Q: The target is BJcuL, a C-type lectin from the snake Bothrops jararacussu: NNCPQDWLPMNGLCYKIFNELKAWKDAEMFCRKYKPGCHLASIHLYGESPEIAEYISDYHKGQSEVWIGLCDKKKDFSWEWTDRSCTDYLSWDKNQPDHYQNKEFCVELVSNTGYRLWNDQVCESKNAFLCQCKF

The starting design is an 88-residue minibinder: GERELRRLVERIARGEGVVENIREGIRVVEGMEEFQLQNILTEILRDVYHQLPEKDKERVHEIVDEFRGSYKETLLKVFEWAYEVLRQ

In silico complex, binder last:
């Protein structure tokens, strides 16, 4: 596929980290406004996690965690991707998800795991974020 | 093991023998290791949660917060709560 410069081509999609810090919902809206069909990234295969992690390590300018498109919007343990793809792969960090203080309902890639593993986090926290788009 | 637990959870999700399958789930979880439970945790929580009456769902959130250091304790406590509620 033809992905723009500095985008990661993977499995028919293109992925880009944006280093501006945004709350989860603002990050999703940024992705959607970037181009029709864009969303915060979904992850579906064991092999995708290390490719994404390597890309983020190369292109992320800060130390923040990185938002992806998984959220438990209904607070009922129904974790859903914003692009409505199946929740068929999970890569939680140790002791996660934990809904800490019934507040953590959005998912971030964890910096101290090299962005390989996931944590649920307060959606209003500000992070860099990973968009996916089809070009 | 995990395969047996997934079969029980699938039946719970369909509303089939919910009380019986929760009781068996307790036995199965007791025999499993923490790392085996991480990847099925959210499915179990979701499916059990939806089988509870609305008034009893808040307790699940409290259990998850209270026992967040252990997947095994979390699942056992959620199953035990659901069993007590649903067998009435």
């Amino acid at each position: 596929n033809n992905c723009p410069q500095d985008w990661l081509p993977m499995n028919g999609l293109c992925y880009k980290i944006f280093n501006e810090l945004k709350a989860w919902k603002d990050a999703e809206m940024f992705c959607r406004k970037y181009k029709p069909g864009c969303h915060l990234a979904s992850i579906h295969l064991y092999g995708e996690s290390p490719e994404i992690a390597e890309y983020i390590s190369d292109y992320h300018k800060g130390q923040s965690e990185v938002w992806i498109g998984l959220c438990d919007k209904k607070k009922d343990f129904s974790w859903e991707w914003t692009d409505r793809s199946c929740t068929d792969y999970l890569s939680w960090d140790k002791n996660q998800p934990d809904h800490y203080q019934n507040k953590e309902f959005c998912v971030e890639l964890v910096s101290n795991t090299g962005y390989r593993l996931w944590n649920d986090q307060v959606c209003e926290s500000k992070n860099a974020f990973l968009c996916q788009c089809k070009f | 093991g995990e395969r047996e637990l997934r079969r029980l959870v699938e039946r719970i999700a369909r509303g089939e023998g919910v009380v019986e399958n929760i009781r068996e789930g307790i036995r199965v979880v007791e025999g499993m290791e923490e790392f085996q439970l991480q990847n099925i945790l959210t499915e179990i929580l979701r499916d059990v949660y939806h089988q509870l009456p609305e008034k009893d769902k808040e307790r699940v959130h409290e259990i998850v917060d209270e026992f967040r250091g252990s997947y095994k304790e979390t699942l056992l406590k959620v199953f035990e709560w659901a069993y007590e509620v649903l067998r009435q």

How does it sit?

A: All structures and binding effects here are computed predictions, not experimental findings. The binder lies against target loops, mainly through helices 3 and 4. Its L45, R46, Y49, V60, H61 and V64 surround target F77, and its H50 hydrogen-bonds to target D76. Binder Q38, T42, R68 and Y71 reach target W79 and the stretch from W92 to D98. Each step is compared with the reference, the best design so far.

Q: The first replacement is Y to F at position 71, where the tyrosine rests against target N95. Is predicted binding weaker or stronger?

A: Neither, so the reference stands. The phenylalanine lies against target N95 and Q96, which suggests the ring can manage here without its hydroxyl.

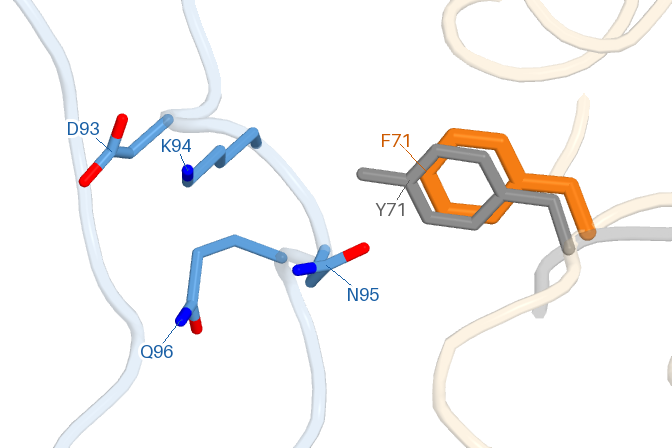
Y to F at position 71 near target N95 and Q96, with the old side chain gray, the new one orange and target residues blue. These views use one predicted model apiece and draw its polar contacts as dashes; only those that persist from model to model count as bonds in the text.

Q: Next come V to L at position 60 and R to D at position 68. The valine touches target F77, the arginine target D98. Does the pair disrupt the modelled association?

A: Yes, and it is dropped. No reliable pose emerges. Aspartate may be repelled by target D98, or leucine may crowd F77; the effects cannot be separated.

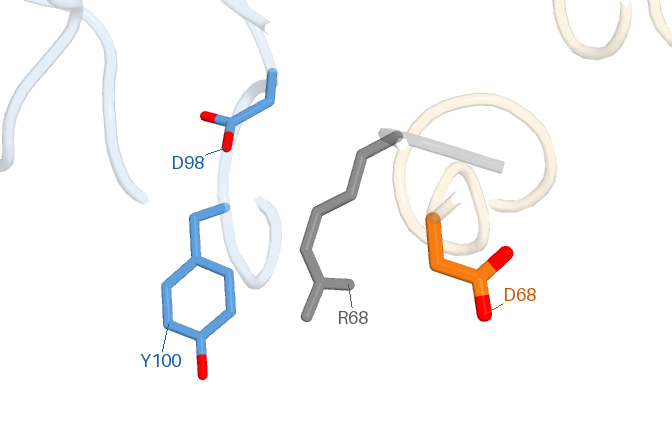
R to D at position 68, laid onto the earlier pose, with target D98 and Y100.

Q: Does G to H at position 69, a loop residue that grazes target N95, outperform the reference?

A: No, predicted performance is on par, and the glycine stays. Histidine also only grazes target N95, apparently adding little.

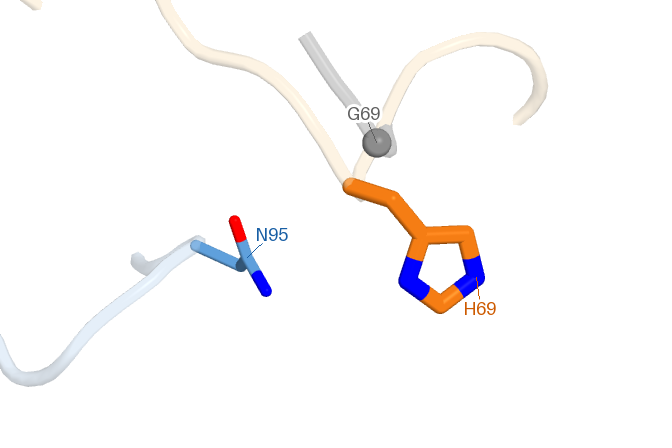
G to H at position 69, with target N95.

Q: Take L to Q at position 41 with H to W at position 61. The leucine brushes target P97; the histidine touches target F77 and hydrogen-bonds to the K75 backbone. Which way does predicted affinity move?

A: Upward, making this the reference. The tryptophan gives up that bond but lies against target K75, F77, H99, N102 and F105, and its backbone hydrogen-bonds to N102. Binder Q38 gains a bond to the target's Q96 backbone, while binder Q41 still only brushes P97. The larger ring plausibly fills a hollow between the loops, though neither replacement is tested alone.

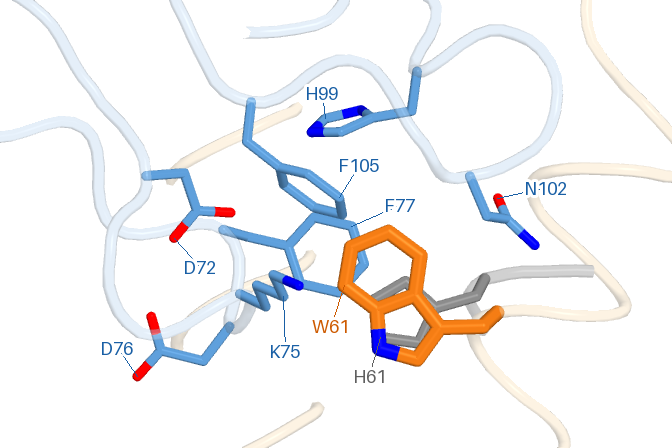
H to W at position 61, with target K75, F77, H99, N102 and F105.

Q: Weaker or stronger with R to M at position 46, where the arginine lies along target F77 and S78?

A: Much weaker in the prediction, with no dependable pose, so arginine stays. Methionine is long but uncharged, and the positive tip may matter beside a loop carrying target D76.

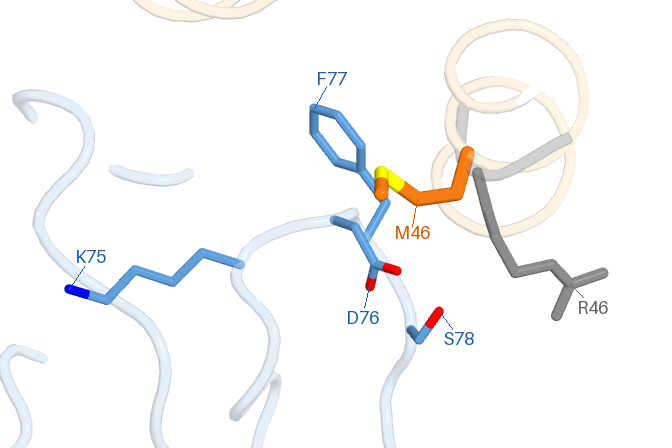
R to M at position 46, laid onto the earlier pose, with target D76, F77 and S78.

Q: Now N to W at position 39 and W to L at position 61. The asparagine skims target L90 and W92, and the tryptophan spans target K75, F77, H99, N102 and F105. Is association disrupted?

A: Yes, severely in the model, and both are discarded. The binder finds no convincing placement. Leucine probably cannot cover what tryptophan does, but new bulk at position 39 could also interfere.

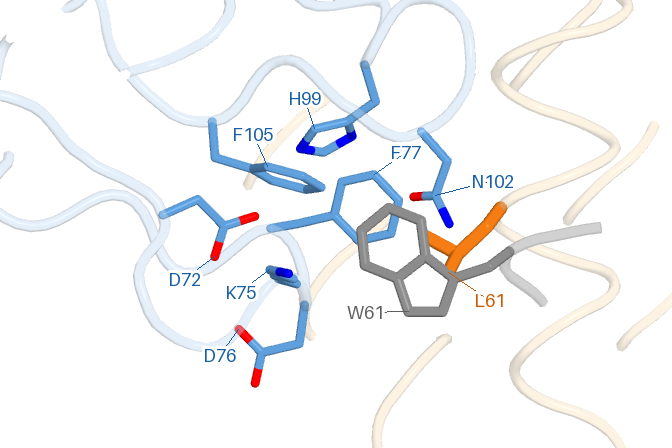
W to L at position 61, with target K75, F77, H99, N102 and F105.

Q: Consider Q to S at position 38 with N to P at position 39. The glutamine touches target W92 and hydrogen-bonds to the D93 and Q96 backbone; the asparagine skims target L90 and W92. Does this beat the reference?

A: No, it is predicted to underperform and is set aside. Its pose is uncertain. Serine may be too short for those bonds, and proline may distort helix 3.

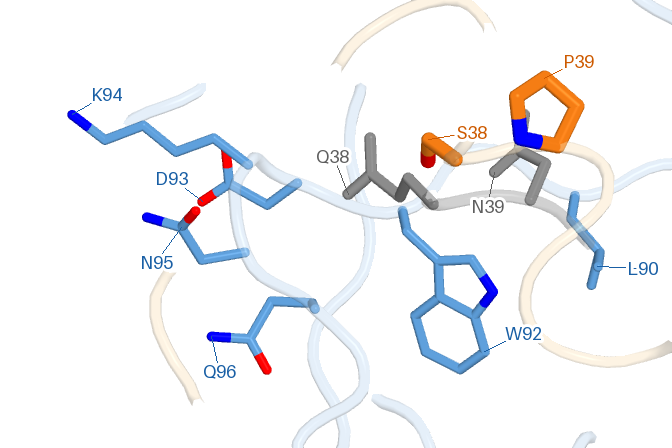
Q to S at position 38 and N to P at position 39, with target L90, W92, D93 and Q96.

Q: Where does affinity go with T to S at position 42 plus G to H at position 69? The threonine rests on target W79, and the glycine now has no stable contact.

A: Upward in the prediction, and both enter the reference. Serine hydrogen-bonds to target W79, while histidine grazes N95. Binder D65 gains a bond to the target's Q101 backbone, although the bonds from binder Q38 to Q96 and binder W61 to N102 disappear. Since the histidine alone made no difference earlier, serine is the likelier contributor, perhaps because losing a methyl lets the hydroxyl approach W79.

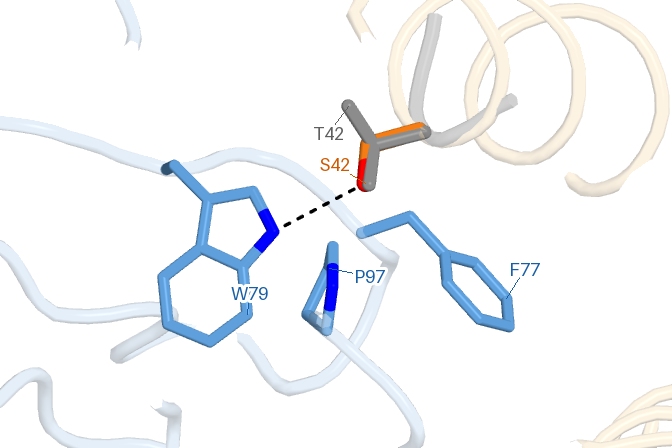
T to S at position 42, with target F77, W79 and P97.

Q: Weaker or stronger with Q to Y at position 41, where the glutamine brushes target P97?

A: Stronger, as modelled, so tyrosine joins the reference. It too only brushes target P97, and the contacts do not explain the gain.

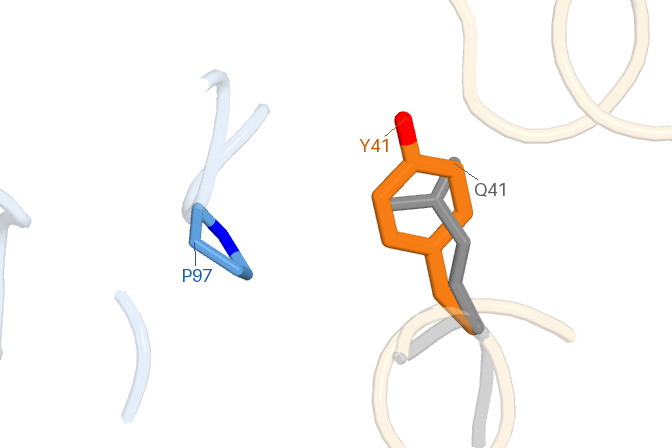
Q to Y at position 41, with target P97.

Q: Does R to A at position 46, where the arginine meets target F77 and S78, disrupt association?

A: Yes, predicted binding weakens, and arginine is kept. Alanine touches target F77 but no longer S78. Methionine also fares poorly, so the charged, polar end seems to matter, and length alone is not enough.

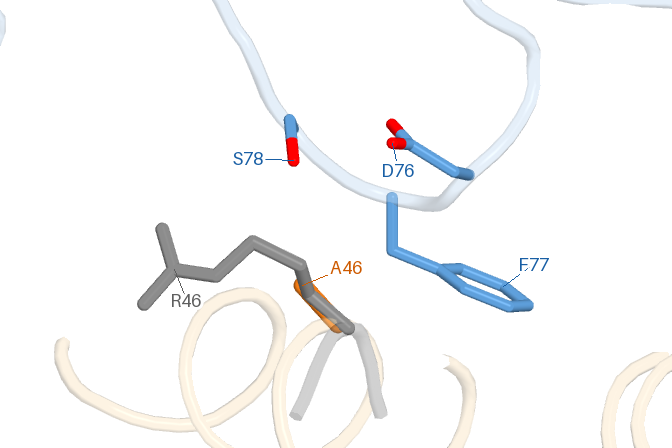
R to A at position 46, with target D76, F77 and S78.

Q: Next are D to N at position 65 and E to L at position 73. The aspartate hydrogen-bonds to the target's Q101 backbone; the glutamate has no lasting contact. Does this variant outperform the reference?

A: No, it is computed to underperform and is not kept. Asparagine retains the bond and adds one to target N102, while leucine stays clear of the target. These contacts do not account for the decline.

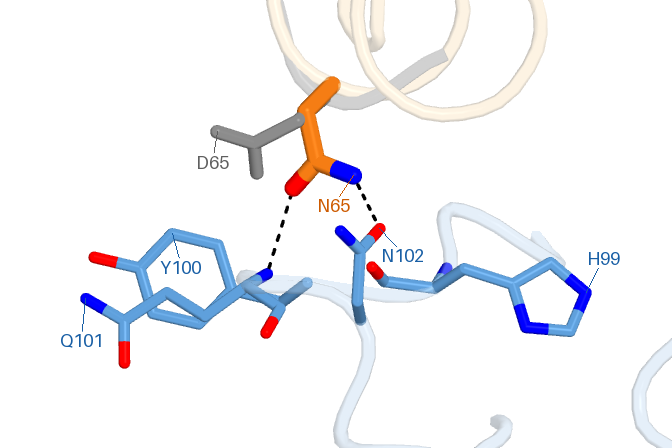
D to N at position 65, with target Q101 and N102.

Q: Which way does affinity move with L to T at position 45, where the leucine presses on target F77?

A: Sharply downward in the prediction, so leucine remains. Threonine still touches target F77, but a shorter, more polar side chain probably covers the nonpolar ring less well.

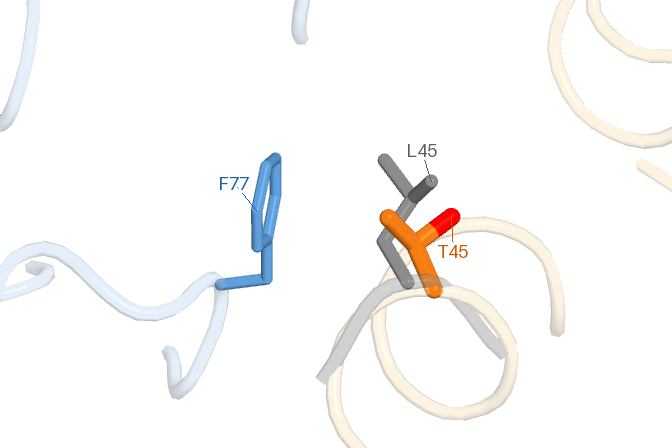
L to T at position 45, with target F77.

Q: Now E to D at position 43 accompanies D to N at position 65. The glutamate makes no regular contact, and the aspartate bonds to the target's Q101 backbone. Weaker or stronger?

A: Neither, by prediction, and the reference holds. Binder D43 makes no regular contact either, and binder N65 again bonds to target Q101 and N102. This hints that the earlier decline comes from the leucine at position 73.

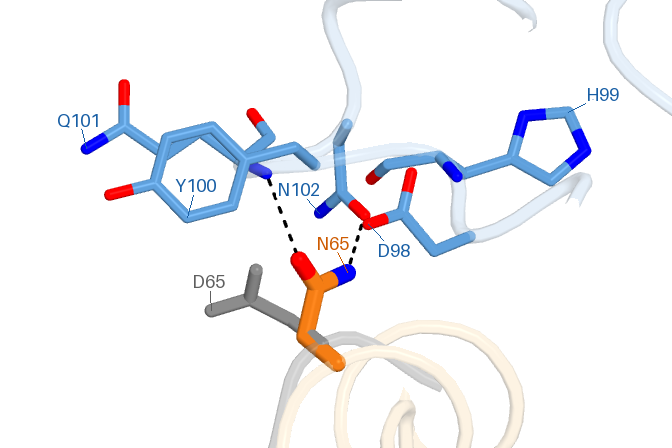
D to N at position 65, with target H99, Y100, Q101 and N102.

Q: The tyrosine at position 49 lies against target D76 and F77. Does Y to K there disrupt association?

A: Yes, the predicted loss is large, and tyrosine stays. No trustworthy pose is found. Lysine's charge might seem to suit target D76, but it probably cannot substitute for a broad ring against this loop.

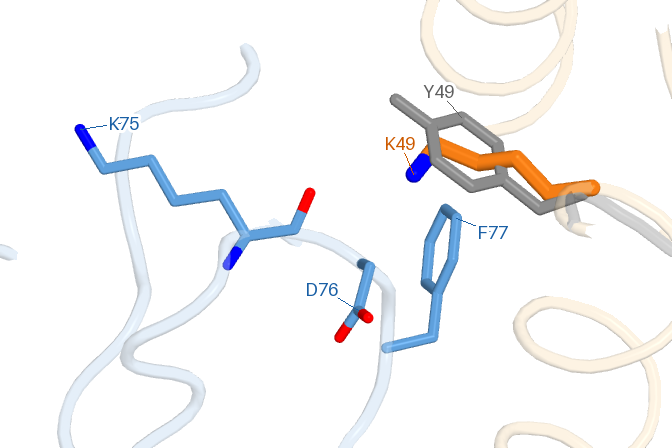
Y to K at position 49, laid onto the earlier pose, with target K75, D76 and F77.

Q: Does E to D at position 84, in helix 5 and away from the target, improve on the reference?

A: No, it is predicted to be on par and is not adopted. Aspartate keeps the charge and likewise stays off the interface.

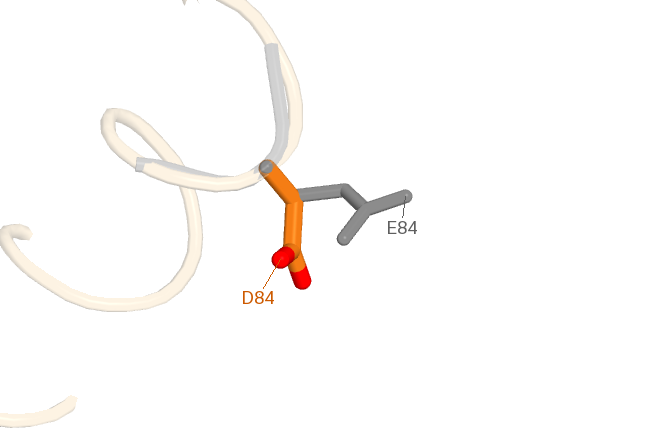
E to D at position 84, with no target residue close enough to draw.

Q: With H to F at position 50, where the histidine touches and hydrogen-bonds to target D76, where does affinity go?

A: Steeply downward, as computed, so histidine is retained. Phenylalanine holds no stable contact with the target. Its ring cannot donate a hydrogen bond, which likely makes it a poor partner for a carboxylate.

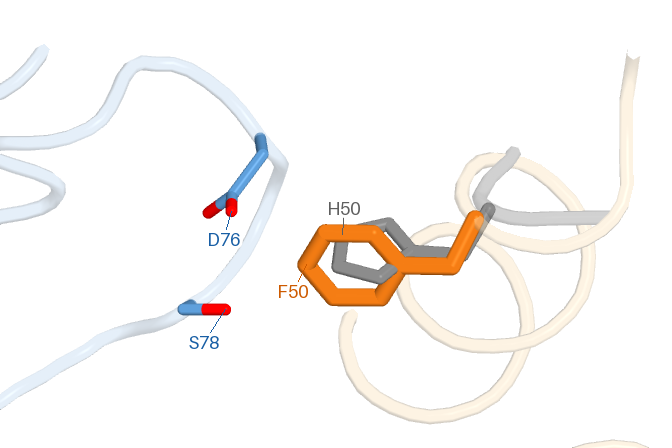
H to F at position 50, with target D76 and S78.

Q: Weaker or stronger with Q to D at position 38? The glutamine now rests on target W92 and hydrogen-bonds to the W92 and D93 backbone.

A: Far weaker in the model, and glutamine stays. Aspartate only skims target W92, the bonds vanish, and binder N39 loses its contact with target L90. Like serine, aspartate is shorter and lacks an amide, so reach and bonding chemistry probably both matter.

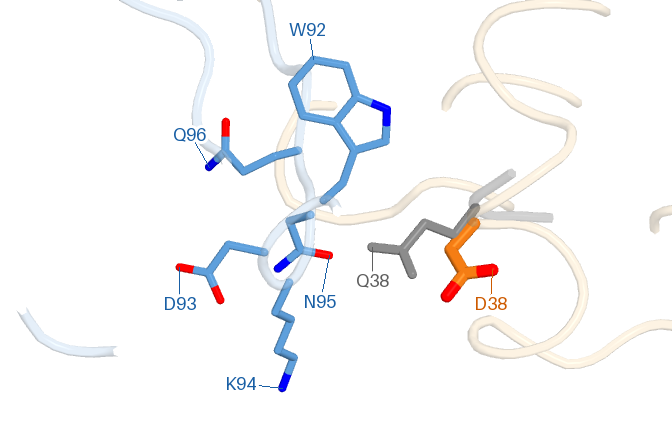
Q to D at position 38, with target W92, D93 and Q96.

Q: Does Y to S at position 49, replacing the ring against target D76 and F77, disrupt association?

A: Yes, predicted binding falls greatly, and the replacement is rejected. Serine has no lasting target contact. Binder H50 stops packing against target D76, binder D65 loses its bond to Q101, and binder Q38 trades its backbone bond to W92 for one to Q96. Together with the lysine result, this suggests the ring helps seat the whole interface.

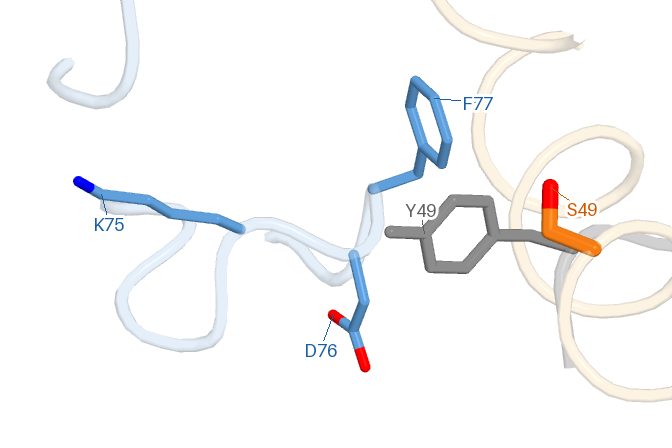
Y to S at position 49, with target K75, D76 and F77.

Q: Take D to N at position 65 with T to V at position 74. The aspartate bonds to the target's Q101 backbone, and the threonine has no consistent contact. Does this outperform the reference?

A: No, predicted performance is on par, leaving the reference unchanged. Valine stays off the target, and asparagine again adds a bond to target N102 with no evident benefit.

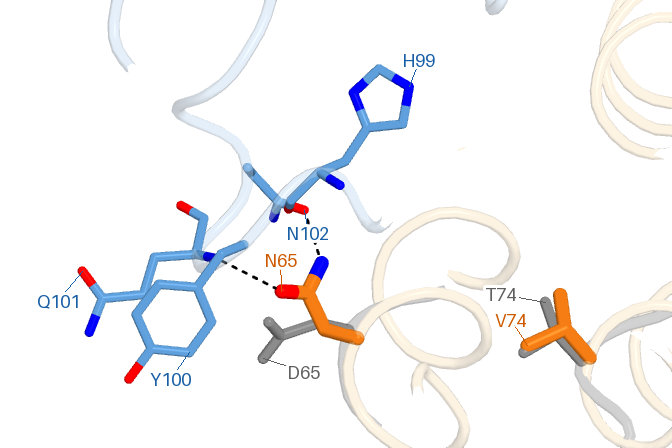
D to N at position 65 and T to V at position 74, with target Q101 and N102.

Q: Which design is best overall?

A: The one carrying L to Y at position 41, T to S at position 42, H to W at position 61 and G to H at position 69: GERELRRLVERIARGEGVVENIREGIRVVEGMEEFQLQNIYSEILRDVYHQLPEKDKERVWEIVDEFRHSYKETLLKVFEWAYEVLRQ

It is predicted to bind far better than the start, with a confidently modelled interface.

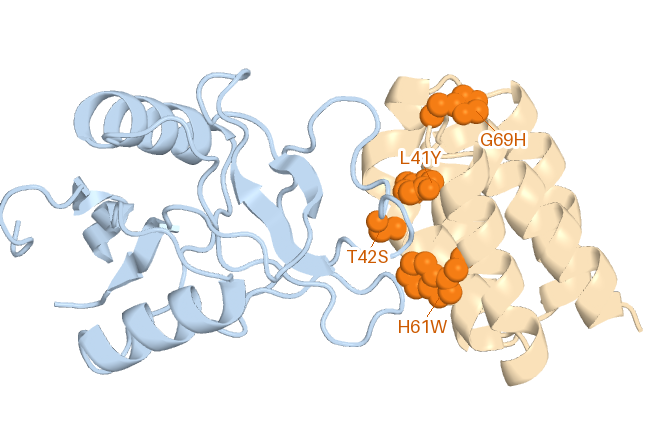
The final complex, with the target pale blue, the binder pale orange and side chains that differ from the start as orange spheres.

Q: What does this target want from a binder?

A: The predictions favor enclosing target F77, with leucine at binder position 45, an aromatic ring at 49 and arginine at 46, alongside the valines at 60 and 64. They favor hydrogen-bonding partners around that core: histidine at 50 for target D76, and glutamine at 38 for the W92 and D93 backbone. Tryptophan at 61, reaching target H99, N102 and F105, and serine at 42, bonding to target W79, also appear favorable, though each arrives with another replacement. Tyrosine at 41 helps for reasons the contacts leave open.

Binder D65, R68 and Y71 line the target's N95 to Q101 stretch, where asparagine at 65 and phenylalanine at 71 seem tolerated. The predictions argue against shortening the side chains at 38 and 45, removing the charge at 46 or the ring at 49, and facing target D76 with a nonpolar residue at 50.